Sequential changes to a minibinder against bacterial adenylate kinase

The target was a bacterial adenylate kinase, possibly a single domain of it. Structures and binding effects alike were computed, and nothing here was measured.

Target sequence: MIILIAGDTHTGKTILAQKLLEKYKYPYLSIDHLKMGLIRSGQCKLSADSNDMELTNYLWPIVREIIKTCIENSQNMIIEGCYIPFDWEKDFTNEYMKQIQYICLIFSQEYIKHNFQNILKYENIIEKIQS

Starting binder sequence: GIFLVFLDVGGNEEVLDAFVEVRDLYVEVMEKVGEEKAKRVERRLFAVLKRALRAKDAEEKIRLYRNFKKELEDFL

Here is the predicted structure of the unmutated complex.
């Protein structure tokens, strides 16, 4: 089981990840730690202040393959960060998707107003998976 | 089934605690109920989450989650 927690800074995603870690004893991976590790080791040429889209395009392929590896090995993990693309589910087959729980923390009604199509997309995906 | 949610907790740990309690009981119920009940429970969860997103404050969100927790207990 993978618990994938998305959200911007200060939405409470780290607090939620810590509550789930303490309860389930799952290993925890911060995408921010991965980002800083890759940048400071010289493996990633982006900076910590690079554009969010550039950071996501670099980091997400690494994170998605970690998710696949954990599922293939029957390993649990909590993964938390803000570099998860809204179309992340396109990278997984239904077999992987059955092992992923996605929680997206949002901060304001303005986010809902401007991002409503993304929220509707997830509602439709839930219905498809149920059938 | 797959669990896909959007949460607005406004940095409130009590809202997070109430959500975690609902999530835990939801998982237990989904392991114990048949397919038709599971579909109803999942529709109810989705409806509660949607209302909680539009709730005016943290107290309303907590009440919605607490009430749904009681509903989930009836399926056990």
């Amino acid at each position: 089981m993978i618990i994938l927690i998305a959200g911007d800074t200060h939405t409470g995603k780290t607090i939620l990840a810590q509550k789930l870690l303490e309860k389930y004893k799952y290993p925890y991976l911060s995408i921010d730690h991965l980002k800083m590790g890759l940048i400071r080791s010289g493996q990633c040429k982006l900076s910590a202040d690079s554009n969010d889209m550039e950071l996501t395009n670099y980091l997400w392929p690494i994170v998605r393959e970690i998710i696949k590896t954990c599922i293939e090995n029957s390993q649990n993990m909590i993964i938390e960060g803000c570099y998860i693309p809204f179309d992340w589910e396109k990278d997984f087959t239904n077999e992987y998707m059955k092992q992923i729980q996605y929680i997206c923390l949002i901060f304001s009604q303005e986010y809902i107003k401007h991002n409503f199509q993304n929220i509707l997309k997830y509602e439709n995906i839930i219905e498809k998976i149920q059938s | 089934g797959i669990f896909l949610v959007f949460l607005d907790v406004g940095g409130n740990e009590e809202v997070l605690d109430a959500f975690v309690e609902v999530r835990d009981l939801y998982v237990e119920v989904m392991e114990k109920v048949g397919e038709e009940k599971a579909k109803r429970v999942e529709r109810r969860l989705f409806a509660v989450l949607k209302r909680a997103l539009r709730a005016k404050d943290a107290e309303e969100k907590i009440r919605l989650y607490r009430n749904f927790k009681k509903e989930l207990e009836d399926f056990l």

1. The assessment of Glu42→Met, made in the starting design, was probably a large loss in affinity. Glu42 sat on the binder's second helix, where it hydrogen-bonded to target Gln130 and packed against it. The model gave no reliable placement for the mutant, so its new contacts cannot be described. Methionine lacks the charged group that glutamate offered to the polar Gln130, which may have contributed. The starting design remained the best design so far.

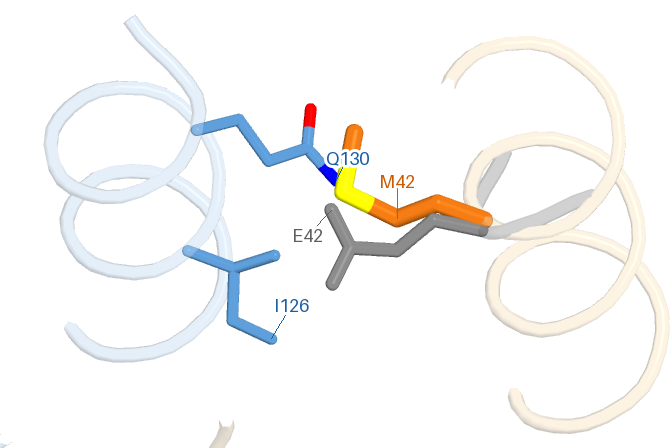
Close-up of Glu42→Met laid onto the earlier design's pose, with the old side chain in gray, the new one in orange, and target residues Ile126 and Gln130 in blue. Throughout, dashed lines are the polar contacts of just the one model drawn; the text counts only contacts that most of the models share.

2. The Leu4→Gln mutant was predicted to bind the target better. Leu4, on the binder's first strand, had packed against target Trp88, Tyr102, Tyr122 and Ile125. Gln4 kept only the Tyr102 packing but gained a hydrogen bond to Glu89. Nearby, binder Asp8 picked up packing on Phe107 and Ser108 and a hydrogen bond to the Ser108 backbone. A polar side chain probably suited the neighborhood of charged Glu89 better than a greasy one. This mutant became the best design so far.

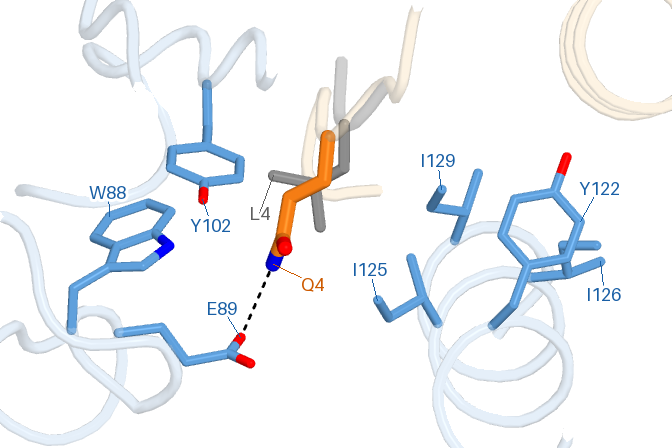
Close-up of Leu4→Gln with target residues Trp88, Glu89, Tyr102, Tyr122, Ile125, Ile126 and Ile129.

3. With Ile2→Lys, Leu16→Phe and Lys50→Arg introduced together, engagement with the target was predicted to be severely impaired. Ile2, in the binder's opening loop, had packed on target Met97. Leu16, on the first helix, had packed on target Ile15, Leu16 and Lys19, while Lys50 on the second helix had no lasting contact. No trustworthy pose emerged for the mutant. A charge at position 2 or extra bulk at position 16 could each have been harmful, but the three changes were not separated. The best design so far was unchanged.

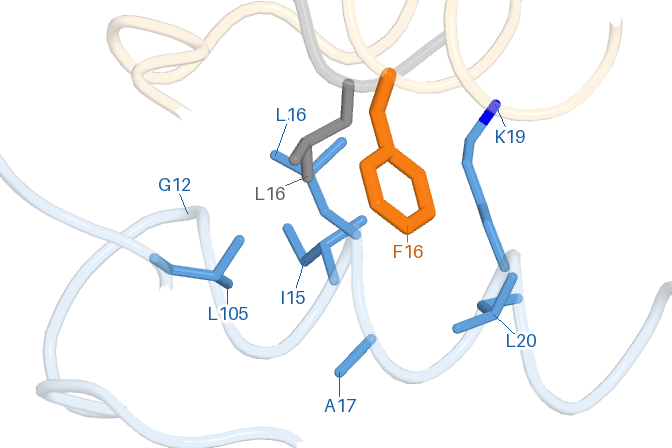
Close-up of Leu16→Phe with target residues Gly12, Ile15, Leu16, Ala17, Lys19, Leu20 and Leu105.

4. The assessment of Arg23→Phe was probably no real difference in affinity. Arg23, on the binder's first helix, had hydrogen-bonded to target Tyr24 and Gln101. Phe23 instead packed against Ile3, Leu20, Tyr24, Gln101 and Ile103. Elsewhere, Asp8 lost its hydrogen bond to Ser108, while binder Phe3, Phe19 and Val27 each gained a contact. The new hydrophobic packing may simply have offset the lost polar contacts. The change was not carried forward.

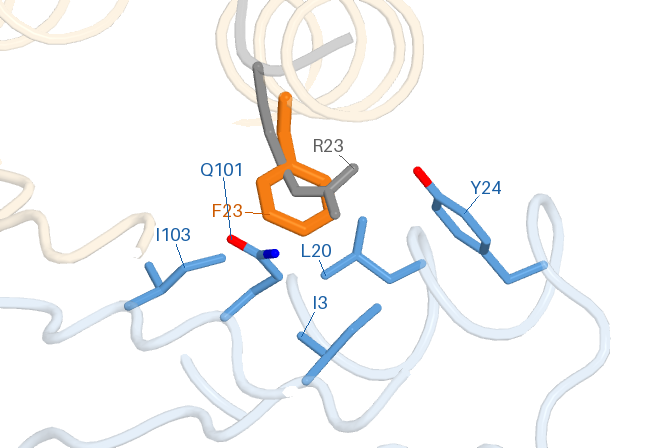
Close-up of Arg23→Phe with target residues Ile3, Leu20, Tyr24, Gln101 and Ile103.

5. The Asp8→Tyr mutant was predicted to bind the target far worse. Asp8, in the loop after the first strand, had packed on target Phe107 and Ser108 and hydrogen-bonded to both the side chain and the backbone of Ser108. The mutant's pose was too uncertain to read. Tyrosine is much larger than aspartate and carries no negative charge, so it was probably a poor substitute in this spot. The best design so far stood.

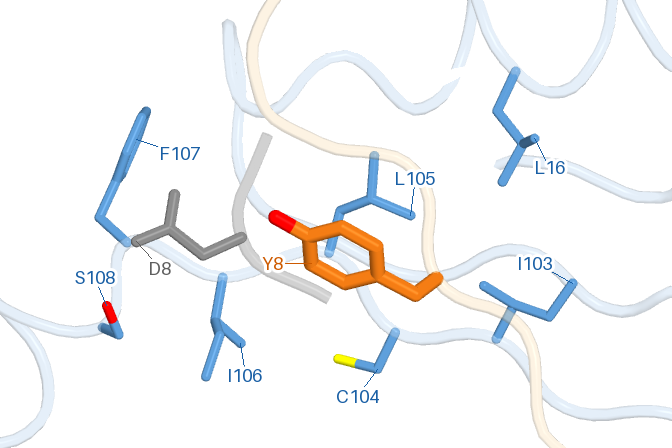
Close-up of Asp8→Tyr laid onto the earlier design's pose, with target residues Leu16, Ile103, Cys104, Leu105, Ile106, Phe107 and Ser108.

6. With Gly1→Ser in place, engagement with the target was predicted to be preserved. Gly1, at the very start of the binder, had only grazed target Ile129, and Ser1 made no lasting contact at all. Binder Arg23 gained some packing on Tyr24. With so little contact at position 1 to begin with, a small effect was unsurprising. The change was not kept.

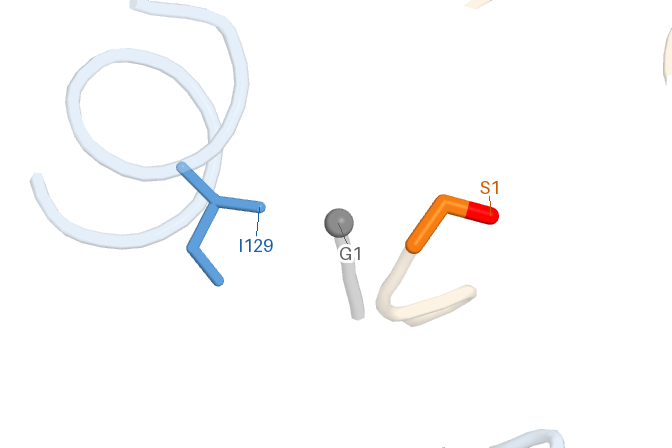
Close-up of Gly1→Ser with target residue Ile129.

7. The assessment of Ile2→Val, Arg23→Trp and Leu49→Val, made together, was probably a gain in affinity. Val2 kept the packing on target Met97 and added Trp88. Trp23 gave up the hydrogen bonds of Arg23 to Tyr24 and Gln101 and packed on Ile3, Leu20 and Tyr24. At position 49, on the second helix, a faint touch on Tyr122 disappeared. Broader hydrophobic packing at positions 2 and 23 may have helped, though no single change can be credited. The triple mutant became the best design so far.

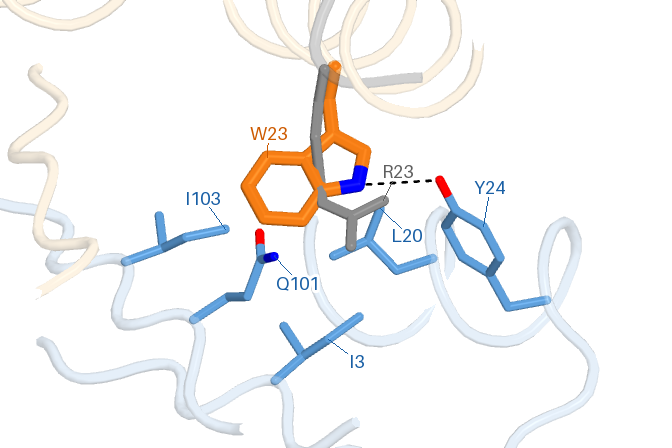
Close-up of Arg23→Trp with target residues Ile3, Leu20, Tyr24, Gln101 and Ile103.

8. The Glu13→Ser mutant was predicted to bind the target worse. Glu13, on the binder's first helix, had packed on target Ile15 and Lys19 and formed a salt bridge with Lys19. Ser13 reached neither residue steadily. Serine is short and uncharged, so it could not replace the attraction to the positive lysine. Glu13 was retained.

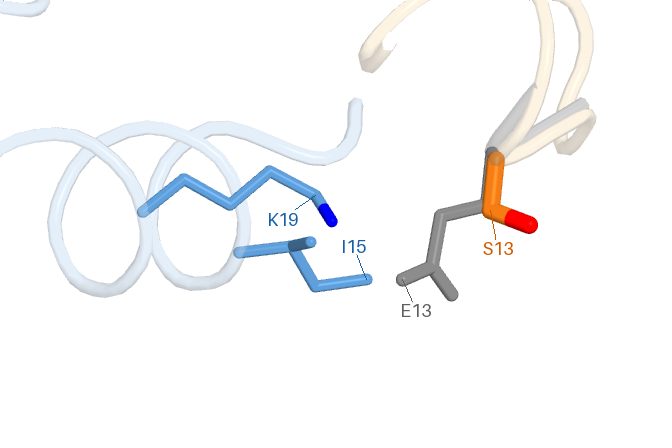
Close-up of Glu13→Ser with target residues Ile15 and Lys19.

9. With Leu7→Ile in place, engagement with the target was predicted to be enhanced. Position 7 lies on the first strand, and both residues packed on target Ile103 and Leu105 while pairing backbone to backbone with Cys104 and Ile106. Elsewhere, Phe6 gained packing on Ile125, Asp8 gained packing on Ile106, and Lys50 gained a hydrogen bond to the Ser131 backbone; Glu13 lost its packing on Ile15. The two side chains differ in shape, not in size or polarity, and the contacts at position 7 do not explain the result. This mutant became the best design so far.

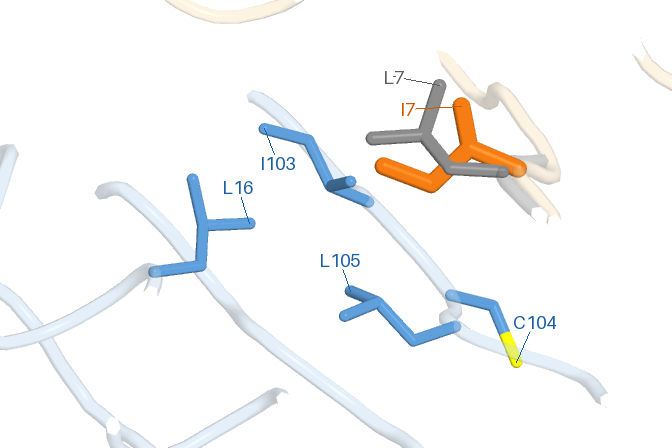
Close-up of Leu7→Ile with target residues Leu16, Ile103, Cys104 and Leu105.

10. The assessment of Val2→Ala, Gln4→Leu and Val9→Ile, made together, was probably a large loss in affinity. Val2 had packed on target Trp88, Glu89 and Met97. Gln4 had hydrogen-bonded to Trp88 and packed on Tyr102, and Val9, in the loop after the first strand, had only brushed Thr11 and Ile106. No dependable pose was obtained. Alanine offers less surface for packing and leucine cannot hydrogen-bond through its side chain, but the contributions remained entangled. None of the changes was kept.

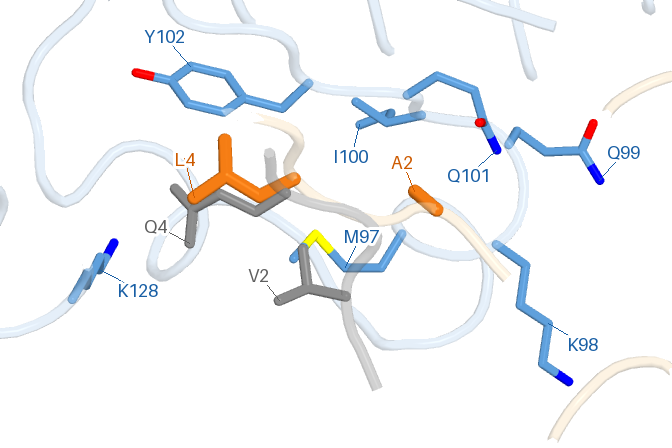
Close-up of Gln4→Leu and Val2→Ala laid onto the earlier design's pose, with target residues Met97, Lys98, Gln99, Ile100, Gln101, Tyr102 and Lys128.

11. The Val9→Pro, Asn12→Met double mutant was predicted to bind the target worse. Pro9 brushed target Thr11 and Ile106 just as Val9 had, and position 12, also in the loop, made no lasting contact before or after. Farther away, the hydrogen bond of Gln4 moved from Trp88 to Glu89, and Lys50 lost its bond to the Ser131 backbone, while Gln4 and Glu13 gained packing on Trp88 and Ile15. These mixed shifts gave no clear reason for the outcome. The best design so far was unchanged.

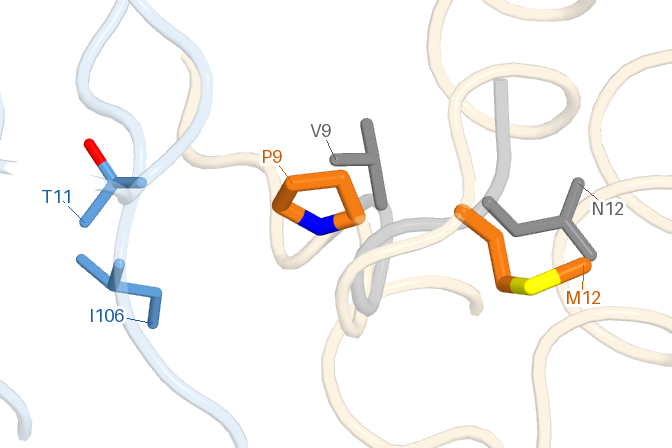
Close-up of Val9→Pro and Asn12→Met with target residues Thr11 and Ile106.

12. With Gly1→Ser made in this newer background, engagement with the target was predicted to be severely impaired. Ser1 itself only grazed target Met97. Val2 lost its packing on Trp88, Gln4 lost its hydrogen bond to Trp88, and Lys50 lost its bond to the Ser131 backbone. The same change had looked neutral in mutant 6, so its effect seemed to depend on the surrounding residues, perhaps through the contacts at Trp88. Gly1 was retained.

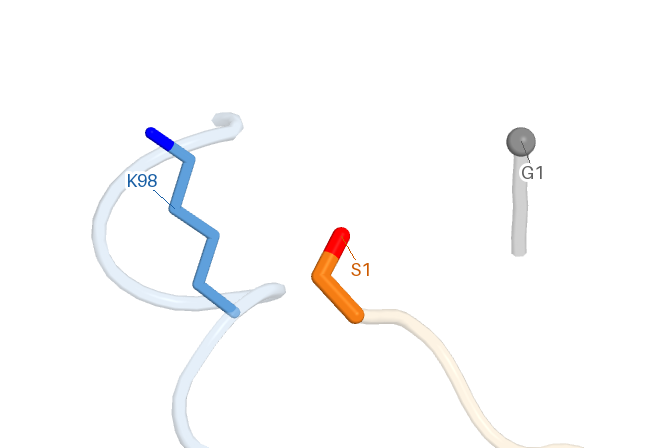
Close-up of Gly1→Ser, with the old binder laid onto the new pose and target residue Lys98 shown.

13. The assessment of Gly1→Ser combined with Phe46→Ile was probably a large loss in affinity. Neither position 1 nor position 46, on the second helix, held a lasting contact before or after. The Trp88 contacts of Val2 and Gln4 and the Lys50 bond to Ser131 were lost again, while Gln4 turned to Glu89. Because Ser1 alone had already been predicted to be very costly, the effect of Ile46 could not be judged. Neither change was kept.

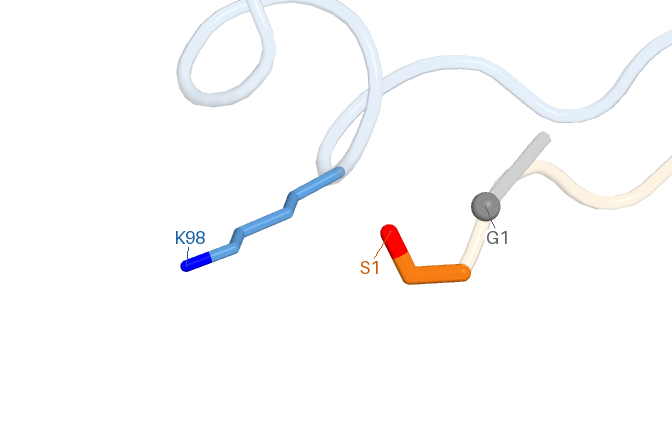
Close-up of Gly1→Ser with target residue Lys98.

14. The Val9→Pro, Trp23→Phe double mutant was predicted to bind the target better. Pro9 now packed on target Leu105. Phe23 kept the contacts of Trp23 with Tyr24, Gln101 and Ile103 and added Ile3 and Leu20. Glu13, Val20 and Phe46 gained packing on Ile15, Leu20 and Ile129, whereas Lys50 lost its bond to Ser131. The smaller aromatic ring may have fitted this hydrophobic patch more fully, but the two changes were not separated. This mutant became the best design so far.

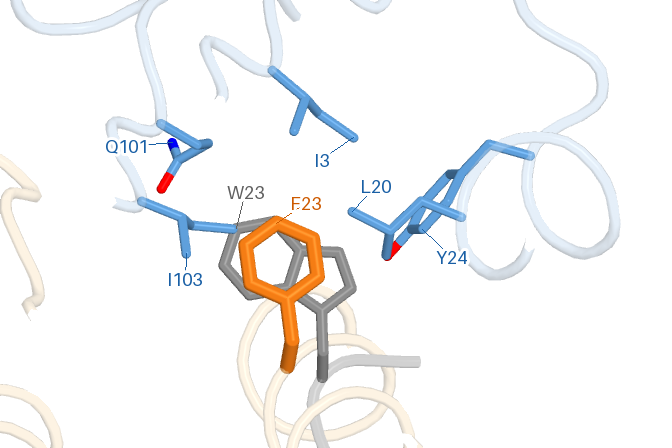
Close-up of Trp23→Phe with target residues Ile3, Leu20, Tyr24, Gln101 and Ile103.

15. With Gly1→Ser and Ile7→Leu introduced together, engagement with the target was predicted to be impaired. The backbone of Ser1 gained a hydrogen bond to target Gln101, as did that of Phe3, which also packed on Ile103. Leu7 reproduced every contact of Ile7. Val2 and Gln4 lost their contacts with Trp88, Gln4 bonded to Glu89 instead, and Phe46 lost Ile129. The weakened contact with Trp88 may have outweighed the gains. The best design so far stood.

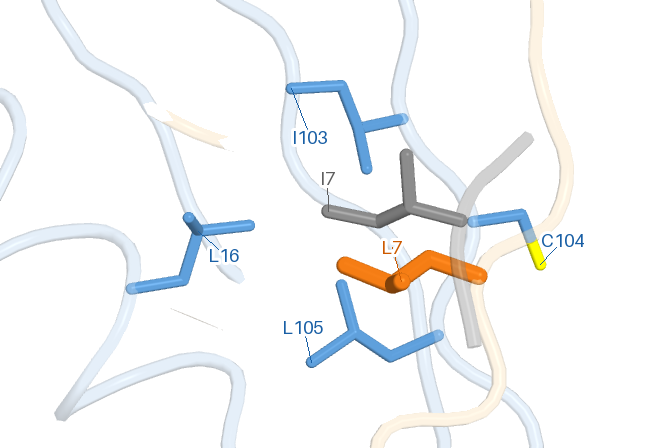
Close-up of Ile7→Leu with target residues Leu16, Ile103, Cys104 and Leu105.

16. The assessment of Phe23→Met was probably a large loss in affinity. Met23 still packed on target Ile3, Leu20, Gln101 and Ile103 but no longer on Tyr24. Val2 and Gln4 again lost their contacts with Trp88, and Ile7 lost its packing on Leu105. Methionine is hydrophobic but not aromatic, which may explain the lost contact with the Tyr24 ring. Phe23 was retained.

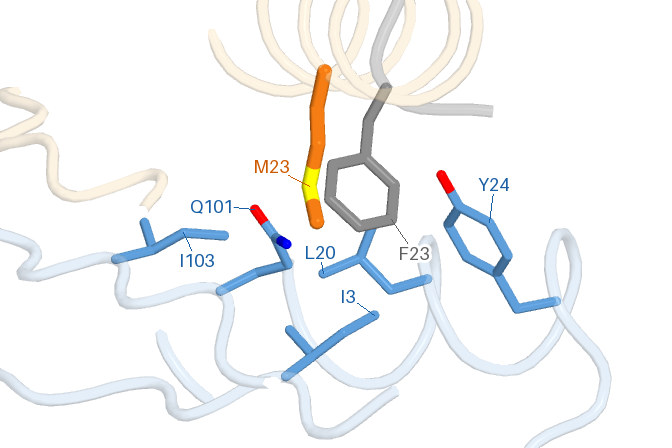
Close-up of Phe23→Met with target residues Ile3, Leu20, Tyr24, Gln101 and Ile103.

17. The Ile7→Leu mutant was predicted to bind the target worse. Tested alone, Leu7 again matched Ile7 contact for contact, both in packing on target Ile103 and Leu105 and in backbone pairing with Cys104 and Ile106. Phe3 gained contacts with Gln101 and Ile103, but Val2 and Gln4 lost theirs with Trp88. The direct contacts at position 7 therefore did not account for the difference. The change was not carried forward.

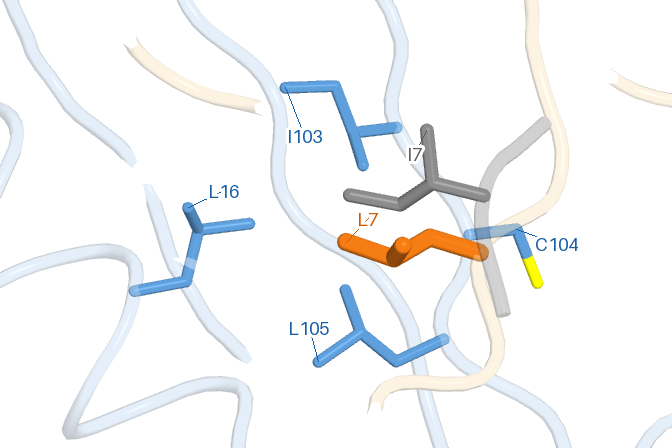
Close-up of Ile7→Leu with target residues Leu16, Ile103, Cys104 and Leu105.

The best design overall was mutant 14, which carried Val2, Gln4, Ile7, Pro9, Phe23 and Val49. Its predicted binding was far stronger than that of the starting design.

Final binder sequence: GVFQVFIDPGGNEEVLDAFVEVFDLYVEVMEKVGEEKAKRVERRLFAVVKRALRAKDAEEKIRLYRNFKKELEDFL

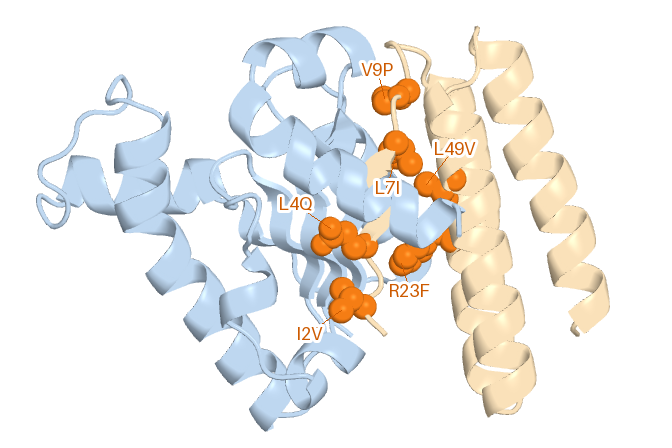
The whole final complex, with the target in pale blue, the binder in pale orange, and the side chains that differ from the start shown as orange spheres.

For this target, the predictions favor a binder whose first strand pairs with the target strand around Tyr102 to Ile106. Position 7 on that strand favored isoleucine over leucine in both directions of the swap, although the contacts do not show why. Position 4 favored glutamine, which can hydrogen-bond near Trp88 and Glu89. At position 2, the best design had a modest hydrophobic residue, valine; lysine and alanine appeared only in combinations that were predicted to fail.

Two acidic positions deserve protection. Glu13 is favored for its salt bridge with Lys19, and Asp8 for its hydrogen bonds at Ser108; serine at the first and tyrosine at the second were predicted to be costly. Glu42 also appeared valuable in the starting design, where its replacement by methionine was predicted to be very harmful.

Position 23 faces a largely hydrophobic patch that includes Tyr24. Phenylalanine is favored there in the final background and methionine is not, although phenylalanine was no better than arginine in an earlier one. Proline at position 9 remains uncertain, since it appeared in one weaker and one stronger combination. Gly1 is best left alone: serine there was neutral early but predicted to be very harmful later, a reminder that a change should be tested again when its surroundings change.